# Reading a nanobody interface on an XRE family transcriptional regulator

The surface that this nanobody covers on its target, an XRE family transcriptional regulator, is mostly helical, with a loop running alongside. It mixes charged side chains with hydrophobic ones.

Target sequence: MNSKKLTAEELTEKQEKVKAWLHILDKIYGVKMNVFSKAIGIHNQNLHNFRKGKRGLTEEKTILLEKVIVLKYGRLLMLEDREYESISK

Starting nanobody: QVQLQESGGGLVQAGGSLRLSCAASAAINDNYLMGWYRQAPGKERAAAAAALGEDQTVAADSVKGRFTISRDNAKNTVYLQMNSLKPEDTAVYYCAARDLYRPGYQYWGQGTQVTVSS

Modelled complex:
Amino acid sequence: MNSKKLTAEELTEKQEKVKAWLHILDKIYGVKMNVFSKAIGIHNQNLHNFRKGKRGLTEEKTILLEKVIVLKYGRLLMLEDREYESISK
Amino acid sequence: QVQLQESGGGLVQAGGSLRLSCAASAAINDNYLMGWYRQAPGKERAAAAAALGEDQTVAADSVKGRFTISRDNAKNTVYLQMNSLKPEDTAVYYCAARDLYRPGYQYWGQGTQVTVSS
């Protein structure tokens, strides 16, 4: 319901946070990225390009992606301190 | 430097409640994911609950419905409300601040003991 528009800086910060979460889910937990592209209604290539920094997502898609990640995988993300130690610092 | 101080631990009977507090420096609430982790004797430290953003929280399945994380931004304090406690919840509870932008960078409190008797 809260539809306050993000500033460009706020949107960029959220996008970098979401990309970091996707990296962890992909590389540590083996979650397939097409789960997220399907959930937010974008093509797989657009999500791939977003993750590589080649394009952005709209504010709407960014917020939806954040919410999907938290809802479905927040419990994995909260475990990441042990995974950091086993991967690298 | 980030400093975290837990308080509120103690001895409680099974079925009881306890509220843990974690006071953090002002910078920690703006830039870090705040969470509660616990380590029972002989076990690896495990996540209990986390605040993943300004208004999003998660809890481990083992405590979901019983533990609630919350925050008071004015006081830079994070709380863990622990209800319906079980002997299995006996552990040292740690508050942690994990850098949202630099995975692997995190700060830990010294821990507070929670002991749940049957």
């Amino acid at each position: 319901m809260n539809s306050k528009k993000l500033t460009a800086e706020e949107l960029t910060e959220k996008q970098e946070k979401v990309k970091a979460w996707l990296h962890i889910l992909d590389k540590i937990y083996g979650v397939k990225m097409n789960v997220f592209s399907k959930a937010i209604g974008i093509h797989n290539q657009n999500l791939h390009n977003f993750r590589k920094g080649k394009r952005g997502l709209t504010e709407e898609k960014t917020i939806l992606l954040e919410k999907v990640i938290v809802l479905k995988y927040g419990r994995l993300l909260m475990l990441e301190d042990r995974e950091y130690e086993s991967i690298s610092k | 430097q980030v400093q975290l101080q837990e308080s509120g631990g103690g001895l409680v009977q099974a079925g009881g409640s306890l509220r843990l507090s974690c006071a953090a420096s002002a910078a920690i609430n703006d830039n870090y994911l705040m969470g509660w982790y616990r380590q029972a004797p002989g076990k690896e430290r495990a996540a209990a609950a986390a605040a993943l953003g300004e208004d999003q929280t998660v809890a481990a399945d083992s405590v979901k419905g019983r533990f609630t994380i919350s925050r008071d931004n004015a006081k830079n304090t994070v709380y863990l409300q622990m209800n319906s406690l079980k002997p299995e919840d006996t552990a040292v509870y740690y508050c942690a601040a994990r850098d949202l932008y630099r995975p692997g960078y995190q700060y830990w409190g010294q821990g507070t003991q929670v002991t749940v008797s049957s």

All structures and outcomes here come from computation, and none has been measured. Residues are numbered sequentially along each chain, without an antibody numbering scheme. Every swap is in the binder, and each mutant is built on the running best and compared with it.

## Leu33→Ile and Gly104→Ala

The starting nanobody has no reliable pose, so Leu33 in CDR1 and Gly104 in CDR3 have no assignable contacts. Is a colleague right to expect weaker binding from these swaps?

Prediction: No, this mutant binds more strongly and becomes the running best. A pose emerges, with Ala104 against target Tyr84 and Ile33 grazing target Ile24 and Leu77. Alanine may steady the loop, though either swap could be responsible.

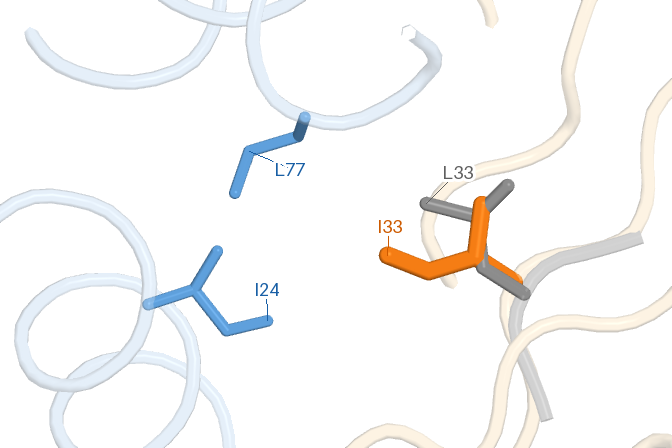
Leu33→Ile near target Ile24 and Leu77, with the old binder laid onto the new pose (old side chain gray, new orange, target residues blue). Dashes in these pictures mark polar contacts in a single prediction; some don't hold up in repeat predictions, and the text doesn't count them.

## Val58→Ala and Pro103→Val

Val58 in CDR2 rests on target Gly74 and Met78, and Pro103 in CDR3 on target Ile24 and Ile28. Would these swaps be a predicted gain or loss?

Prediction: A loss, so both are dropped. The binder has no clear placement, perhaps because alanine covers less surface, though the two effects cannot be separated.

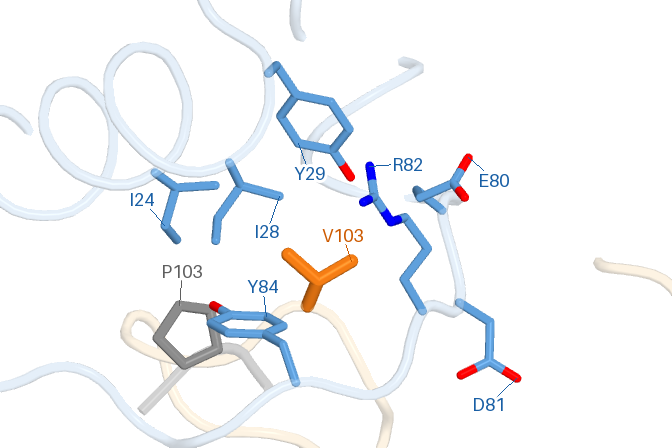
Pro103→Val among target residues including Ile24, Ile28 and Tyr84.

## Leu52→Asp and Glu54→Ser

In CDR2, Leu52 touches target Trp21, Val70, Gly74 and Leu77, while Glu54 has no stable partner. Is the nanobody predicted to bind worse after these swaps?

Prediction: No, it binds better, and both are kept. The pose shifts. Asp52 touches target Trp21 and forms a salt bridge with Lys17, despite lying near the target's acidic Glu66. Ser54 hydrogen-bonds to target Lys14 and Lys17, suggesting that short polar side chains suit these lysines. Framework Tyr37 and Arg45 now reach target Asp81, although some contacts elsewhere are lost.

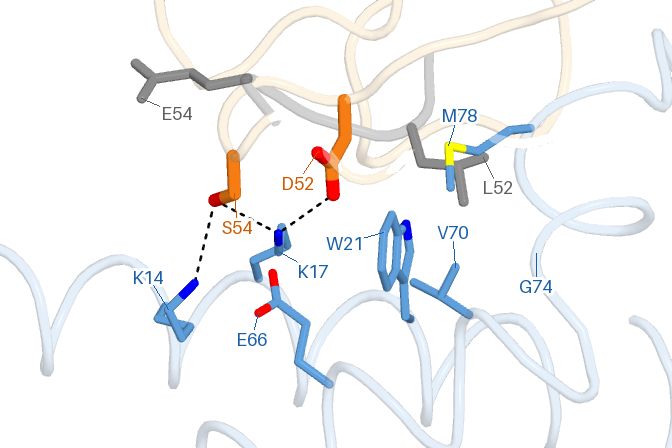
Leu52→Asp and Glu54→Ser with target Lys14, Lys17, Trp21 and Glu66.

## Gln56→Lys and Tyr105→Lys

Gln56 in CDR2 hydrogen-bonds to target Glu66 and touches Val70. Tyr105 in CDR3 hydrogen-bonds to the target's Met78 backbone and, through its own backbone, to Asp81. Are two lysines bad news for modelled binding?

Prediction: Yes, binding suffers badly, and the mutant is discarded. No dependable pose remains. Lysine probably cannot replace the tyrosine's ring and hydroxyl, though the swap at 56 may contribute.

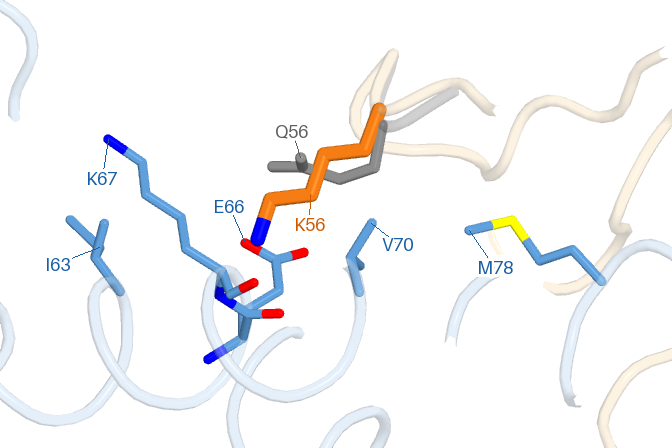
Gln56→Lys laid onto the earlier pose, near target Glu66, Lys67 and Val70.

## Ile33→Met and Tyr101→Ile

Ile33 now lies against target Met78, and Tyr101 in CDR3 against target Ala20. Is a colleague right to predict poorer binding?

Prediction: Yes, far poorer, and the running best stands. With no trustworthy pose, contacts cannot show which swap is responsible.

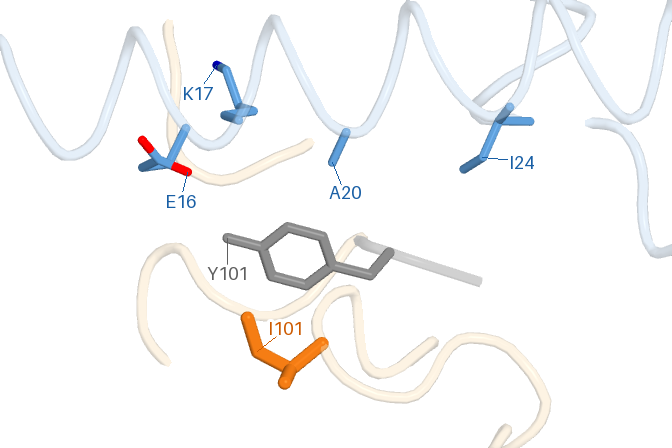
Tyr101→Ile laid onto the earlier pose, near target Lys17, Ala20 and Ile24.

## Arg98→Lys and Ala104→Arg

Arg98 in CDR3 hydrogen-bonds to the target backbone at Leu77 and Glu80 and touches Met78. Ala104 meets target Arg82 and Glu83. Should we expect a gain or a loss?

Prediction: Neither one, so the swaps are not kept. Lys98 preserves the backbone bonds, and Arg104 adds a salt bridge to target Glu83. That may be offset by losing the bridge from Arg45 to target Asp81 and the hydrogen bond from Gln56 to target Glu66.

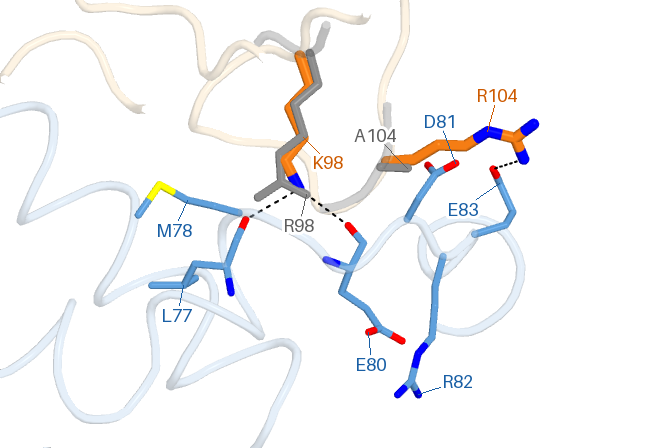
Arg98→Lys and Ala104→Arg with target Leu77, Glu80, Arg82 and Glu83.

## Ala50→Tyr and Tyr101→Phe

Ala50 in CDR2 sits against target Met78, and Tyr101 against target Ala20. Is this mutant expected to be a worse binder?

Prediction: Yes, much worse, and it is set aside. The pose becomes uncertain. A tyrosine may not fit where alanine did, although the swap at 101 could also matter.

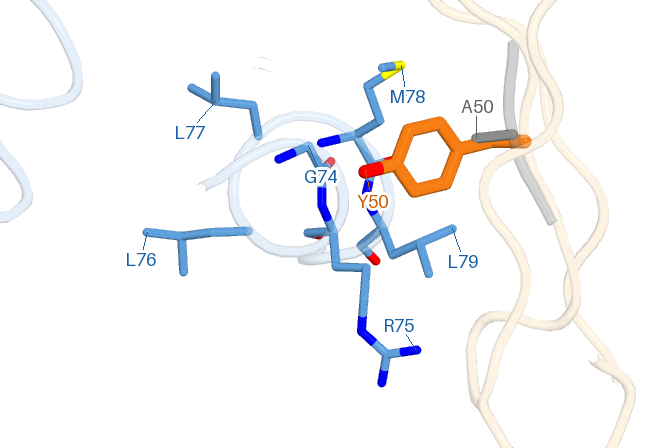
Ala50→Tyr laid onto the earlier pose, near target Leu77, Met78 and Leu79.

## Asp30→Glu and Asp52→Val

Asp30 in CDR1 lies near the like-charged target Glu13, while Asp52 pairs with target Lys17. Are these swaps bad news for predicted binding?

Prediction: Yes, binding falls sharply, and neither stays. No firm pose is found. The likely trouble is that valine cannot form a salt bridge, while glutamate retains the unfavorable charge.

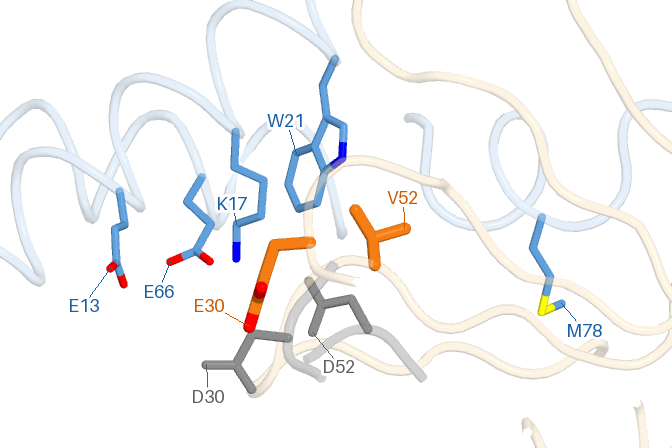
Asp52→Val and Asp30→Glu with target Glu13, Lys17 and Trp21.

## Ile33→Leu and Arg102→His

Ile33 contacts target Met78, while Arg102 in CDR3 only brushes target Ile24. Does this mutant bind more poorly, as a colleague expects?

Prediction: Yes, by a wide margin, so it is dropped. It cannot be placed reliably. The start also had Leu33 and lacked a clear pose, hinting that isoleucine's shape matters, but histidine may share the blame.

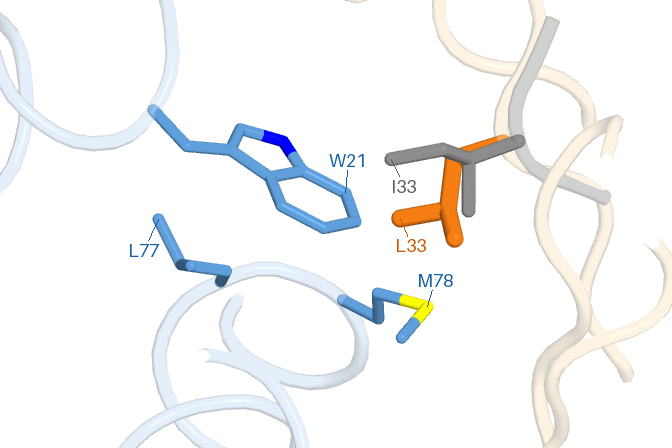
Ile33→Leu laid onto the earlier pose, near target Trp21, Leu77 and Met78.

## Asp52→Ala and Gln56→Leu

Asp52 bridges to target Lys17, and Gln56 hydrogen-bonds to target Glu66. Would nonpolar replacements be a computed gain or loss?

Prediction: A loss, leaving the running best unchanged. Ala52 still touches target Trp21, and Leu56 target Glu66 and Val70. Since packing survives, the missing polar bonds probably explain the decline.

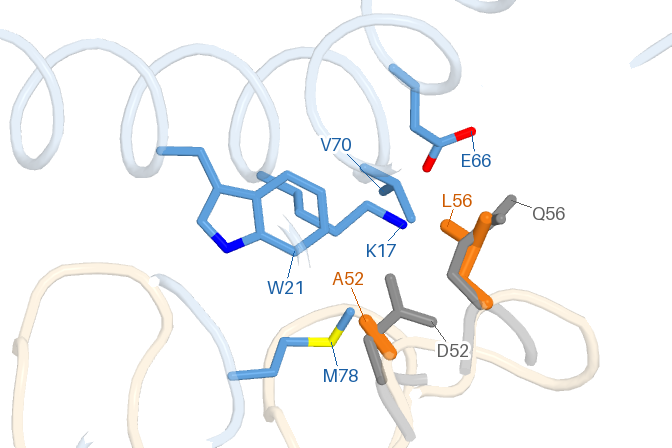
Gln56→Leu and Asp52→Ala with target Lys17, Trp21, Glu66 and Val70.

## Ile33→Trp and Val58→Leu

Ile33 rests on target Met78, and Val58 on target Gly74, Arg75, Met78 and Leu79. Is modelled binding worse with larger side chains here?

Prediction: Yes, far worse, and neither is kept. No convincing pose survives, perhaps because there is little spare room around target Met78.

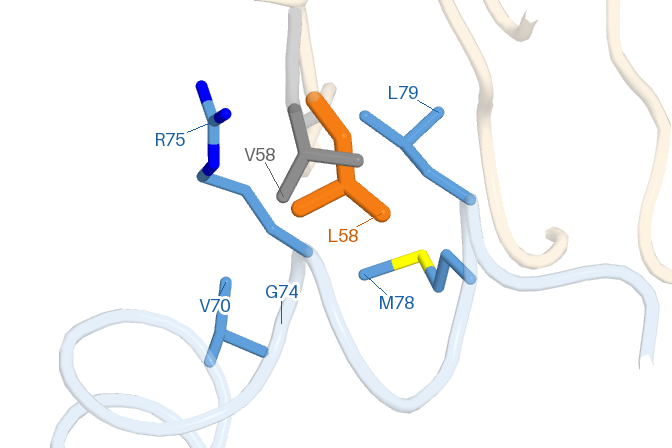
Val58→Leu laid onto the earlier pose, near target Gly74, Arg75, Met78 and Leu79.

## Arg98→Lys and Leu100→Pro

Arg98 holds the target backbone at Leu77 and Glu80, and Leu100 in CDR3 leans on target Lys17 and Trp21. Are these swaps bad news for predicted binding?

Prediction: No, good news: binding rises, and both carry forward. Lys98 keeps those bonds, Pro100 meets target Lys17 and Ala20, and the binder's Asn31 gains a hydrogen bond to the backbone of target Glu13. Proline may stiffen CDR3 usefully, although it is not tested alone.

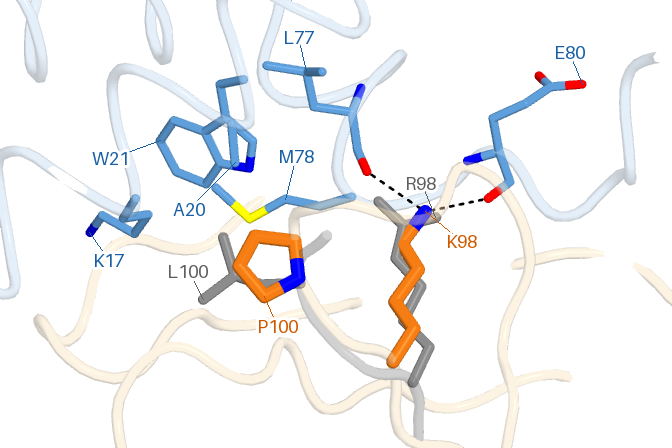
Arg98→Lys and Leu100→Pro with target Lys17, Ala20, Leu77 and Glu80.

## Gln56→Tyr, Tyr101→Arg and Arg102→Phe

Gln56 lies against target Glu66 and Val70, Tyr101 touches target Ala20, and Arg102 grazes target Ile24. Is a colleague right to expect weaker binding?

Prediction: No, it is stronger, and all three stay. Tyr56 extends the packing to target Lys67, and Pro100 gains contact with target Trp21. Arg101 and Phe102 keep their predecessors' partners. The broader ring at 56 may help, but no swap is isolated.

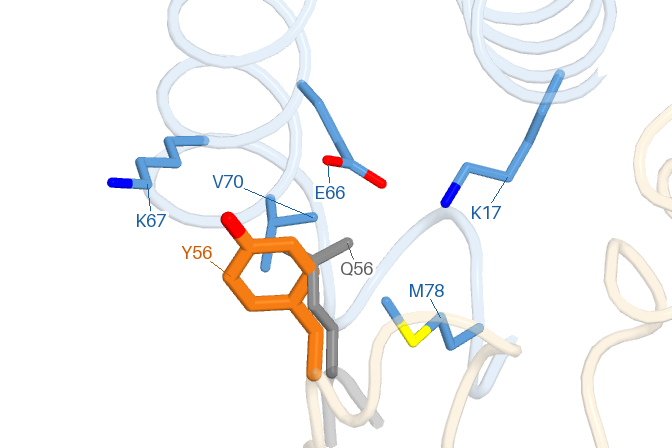
Gln56→Tyr with target Glu66, Lys67 and Val70.

## Asn31→Asp and Ile33→Tyr

Asn31 in CDR1 now only skims target Glu13 and Lys17, while Ile33 sits against target Trp21 and Met78. Would these swaps be a predicted gain or loss?

Prediction: A large loss, so the running best stands. The pose is unresolved. Tyrosine may crowd the hydrophobic patch, and aspartate may repel target Glu13.

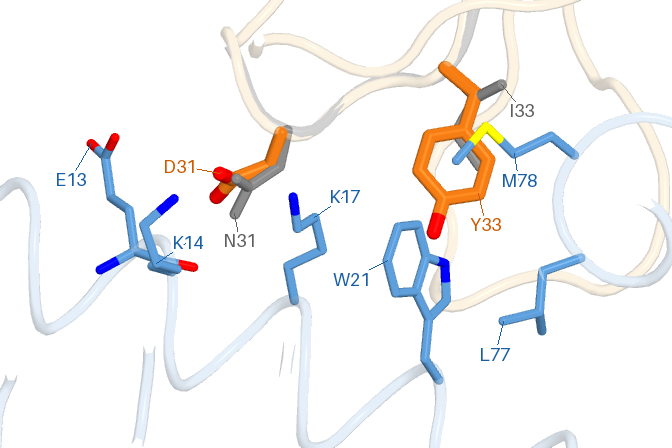
Ile33→Tyr and Asn31→Asp laid onto the earlier pose, near target Glu13, Lys17, Trp21 and Met78.

## Asp30→Lys and Pro103→Val

Asp30 remains close to target Glu13. Pro103 touches target Ile28, Arg82 and Tyr84, with a backbone hydrogen bond to Arg82. Is this mutant expected to bind worse?

Prediction: No, it binds better and becomes the running best. Lys30 forms a salt bridge with target Glu13, plausibly turning repulsion into attraction. Val103 meets target Ile24, Glu80 and Tyr84. That swap lost earlier, with a different partner and background, so its own contribution is unclear.

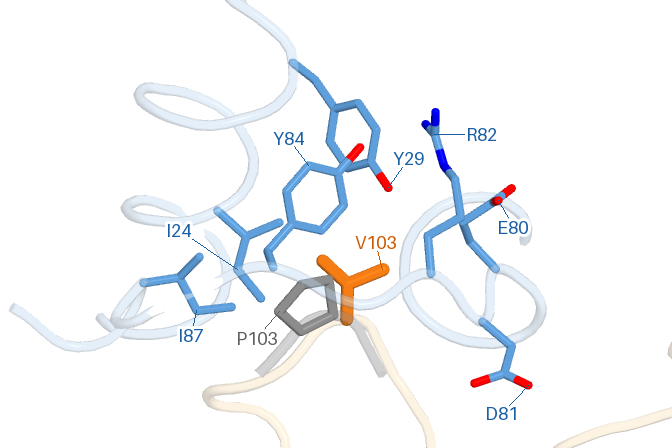
Pro103→Val with target Ile24, Glu80, Arg82 and Tyr84.

## Ser54→Asn and Tyr56→Phe

Ser54 hydrogen-bonds to target Lys14, Lys17 and Glu66, and Tyr56 covers target Glu66, Lys67 and Val70. Is this pair bad news for computed binding?

Prediction: Yes, binding suffers, and both are dropped. Phe56 keeps the same packing, but Asn54 loses the bond to target Lys17, which may explain the decline.

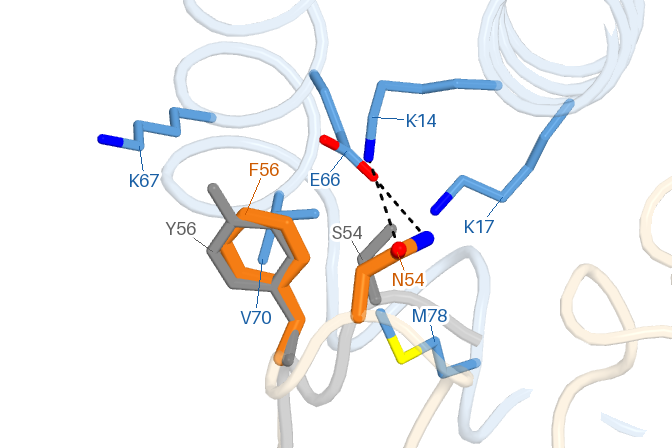
Tyr56→Phe and Ser54→Asn with target Lys14, Lys17, Glu66 and Lys67.

## Lys30→Asn and Ala104→Gly

Lys30 pairs with target Glu13, and Ala104 rests on target Glu83. Does binding weaken, as a colleague predicts?

Prediction: Yes, it does, and neither swap stays. Asn30 has no lasting partner, and Gly104 only brushes target Glu80, Asp81 and Arg82. Both the lost bridge and the looser packing could contribute.

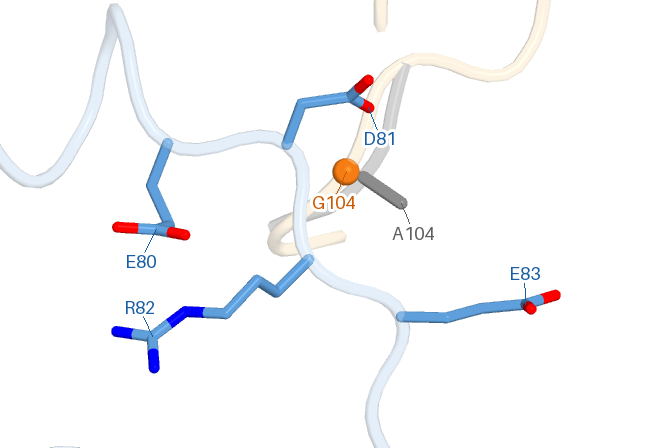
Ala104→Gly with target Glu80, Asp81, Arg82 and Glu83.

## Ser54→Thr and Tyr105→Pro

Ser54 bonds to target Lys14, Lys17 and Glu66, and Tyr105 to target Met78 and Asp81. Should we expect a gain or a loss?

Prediction: A heavy loss, and the mutant is discarded. It has no reliable placement. Proline lacks both a hydroxyl and a backbone amide hydrogen, so it probably breaks the tyrosine's bonds. Threonine's extra methyl may also interfere.

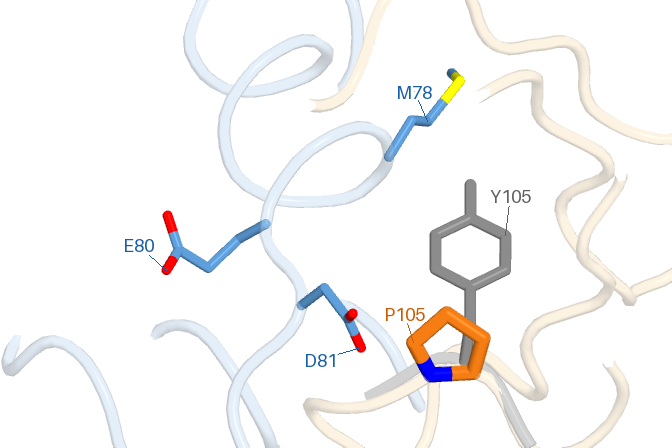
Tyr105→Pro laid onto the earlier pose, near target Met78, Glu80 and Asp81.

## Asp52→Tyr, Val103→Ile and Ala104→Gly

Asp52 bridges to target Lys17 and touches Trp21 and Met78. Val103 meets target Ile24, Glu80 and Tyr84, and Ala104 target Glu83. Is predicted binding worse after these swaps?

Prediction: Yes, much worse, and none is kept. No clear pose emerges. Tyrosine removes the charge facing target Lys17 and adds bulk, a plausible cause, though the CDR3 swaps may contribute.

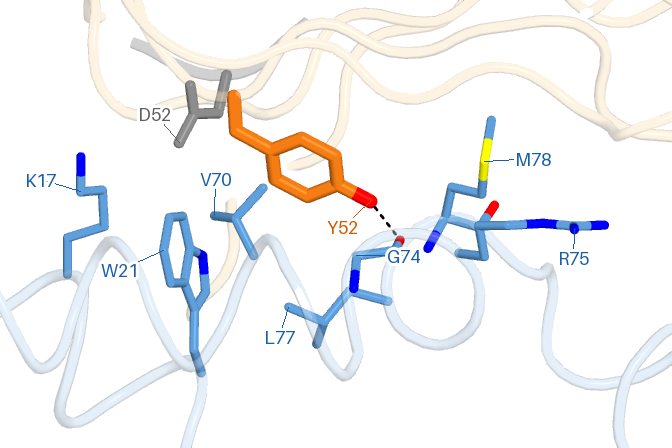
Asp52→Tyr with target Lys17, Trp21 and Met78.

## What this target wants from a binder

The overall best is the mutant that added Asp30→Lys and Pro103→Val. It also carries Leu33→Ile, Leu52→Asp, Glu54→Ser, Gln56→Tyr, Arg98→Lys, Leu100→Pro, Tyr101→Arg, Arg102→Phe and Gly104→Ala. It is predicted to bind far better than the start, with a confidently modelled interface.

Final nanobody: QVQLQESGGGLVQAGGSLRLSCAASAAINKNYIMGWYRQAPGKERAAAAAADGSDYTVAADSVKGRFTISRDNAKNTVYLQMNSLKPEDTAVYYCAAKDPRFVAYQYWGQGTQVTVSS

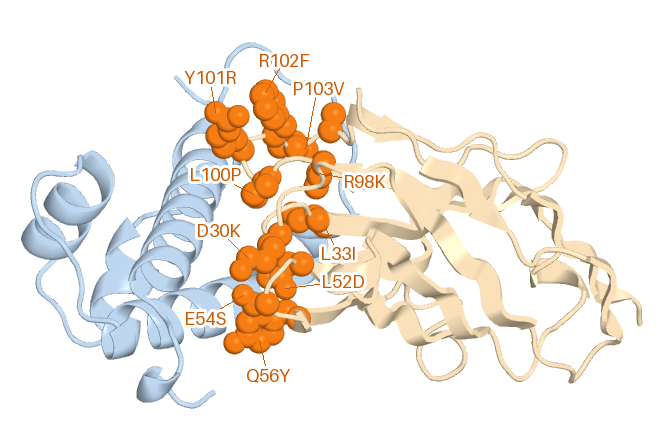
The final complex, with the target pale blue, the binder pale orange and side chains that differ from the start as orange spheres.

The predictions favor complementary polar groups: lysine at binder position 30 for target Glu13, aspartate at 52 for target Lys17, and serine at 54 for target Lys14, Lys17 and Glu66.

Around target Trp21 and Met78, they favor compact nonpolar binder residues, namely Ile33, Ala50, Val58 and Pro100. Tyr56 and Val103 extend the packing to target Val70 and Ile24, respectively. Where the target's helix gives way to a loop, the binder's Lys98, Tyr105 and Tyr37 hydrogen-bond to its backbone, while framework Arg45 and Asp61 pair with target Asp81 and Arg75.

Because swaps always come in groups, each warning is an inference. Still, the predictions argue against replacing the binder's Ile33, Asp52 or Tyr105, enlarging positions 50 or 54, resizing Val58, putting glycine at 104, or placing an acidic side chain beside target Glu13.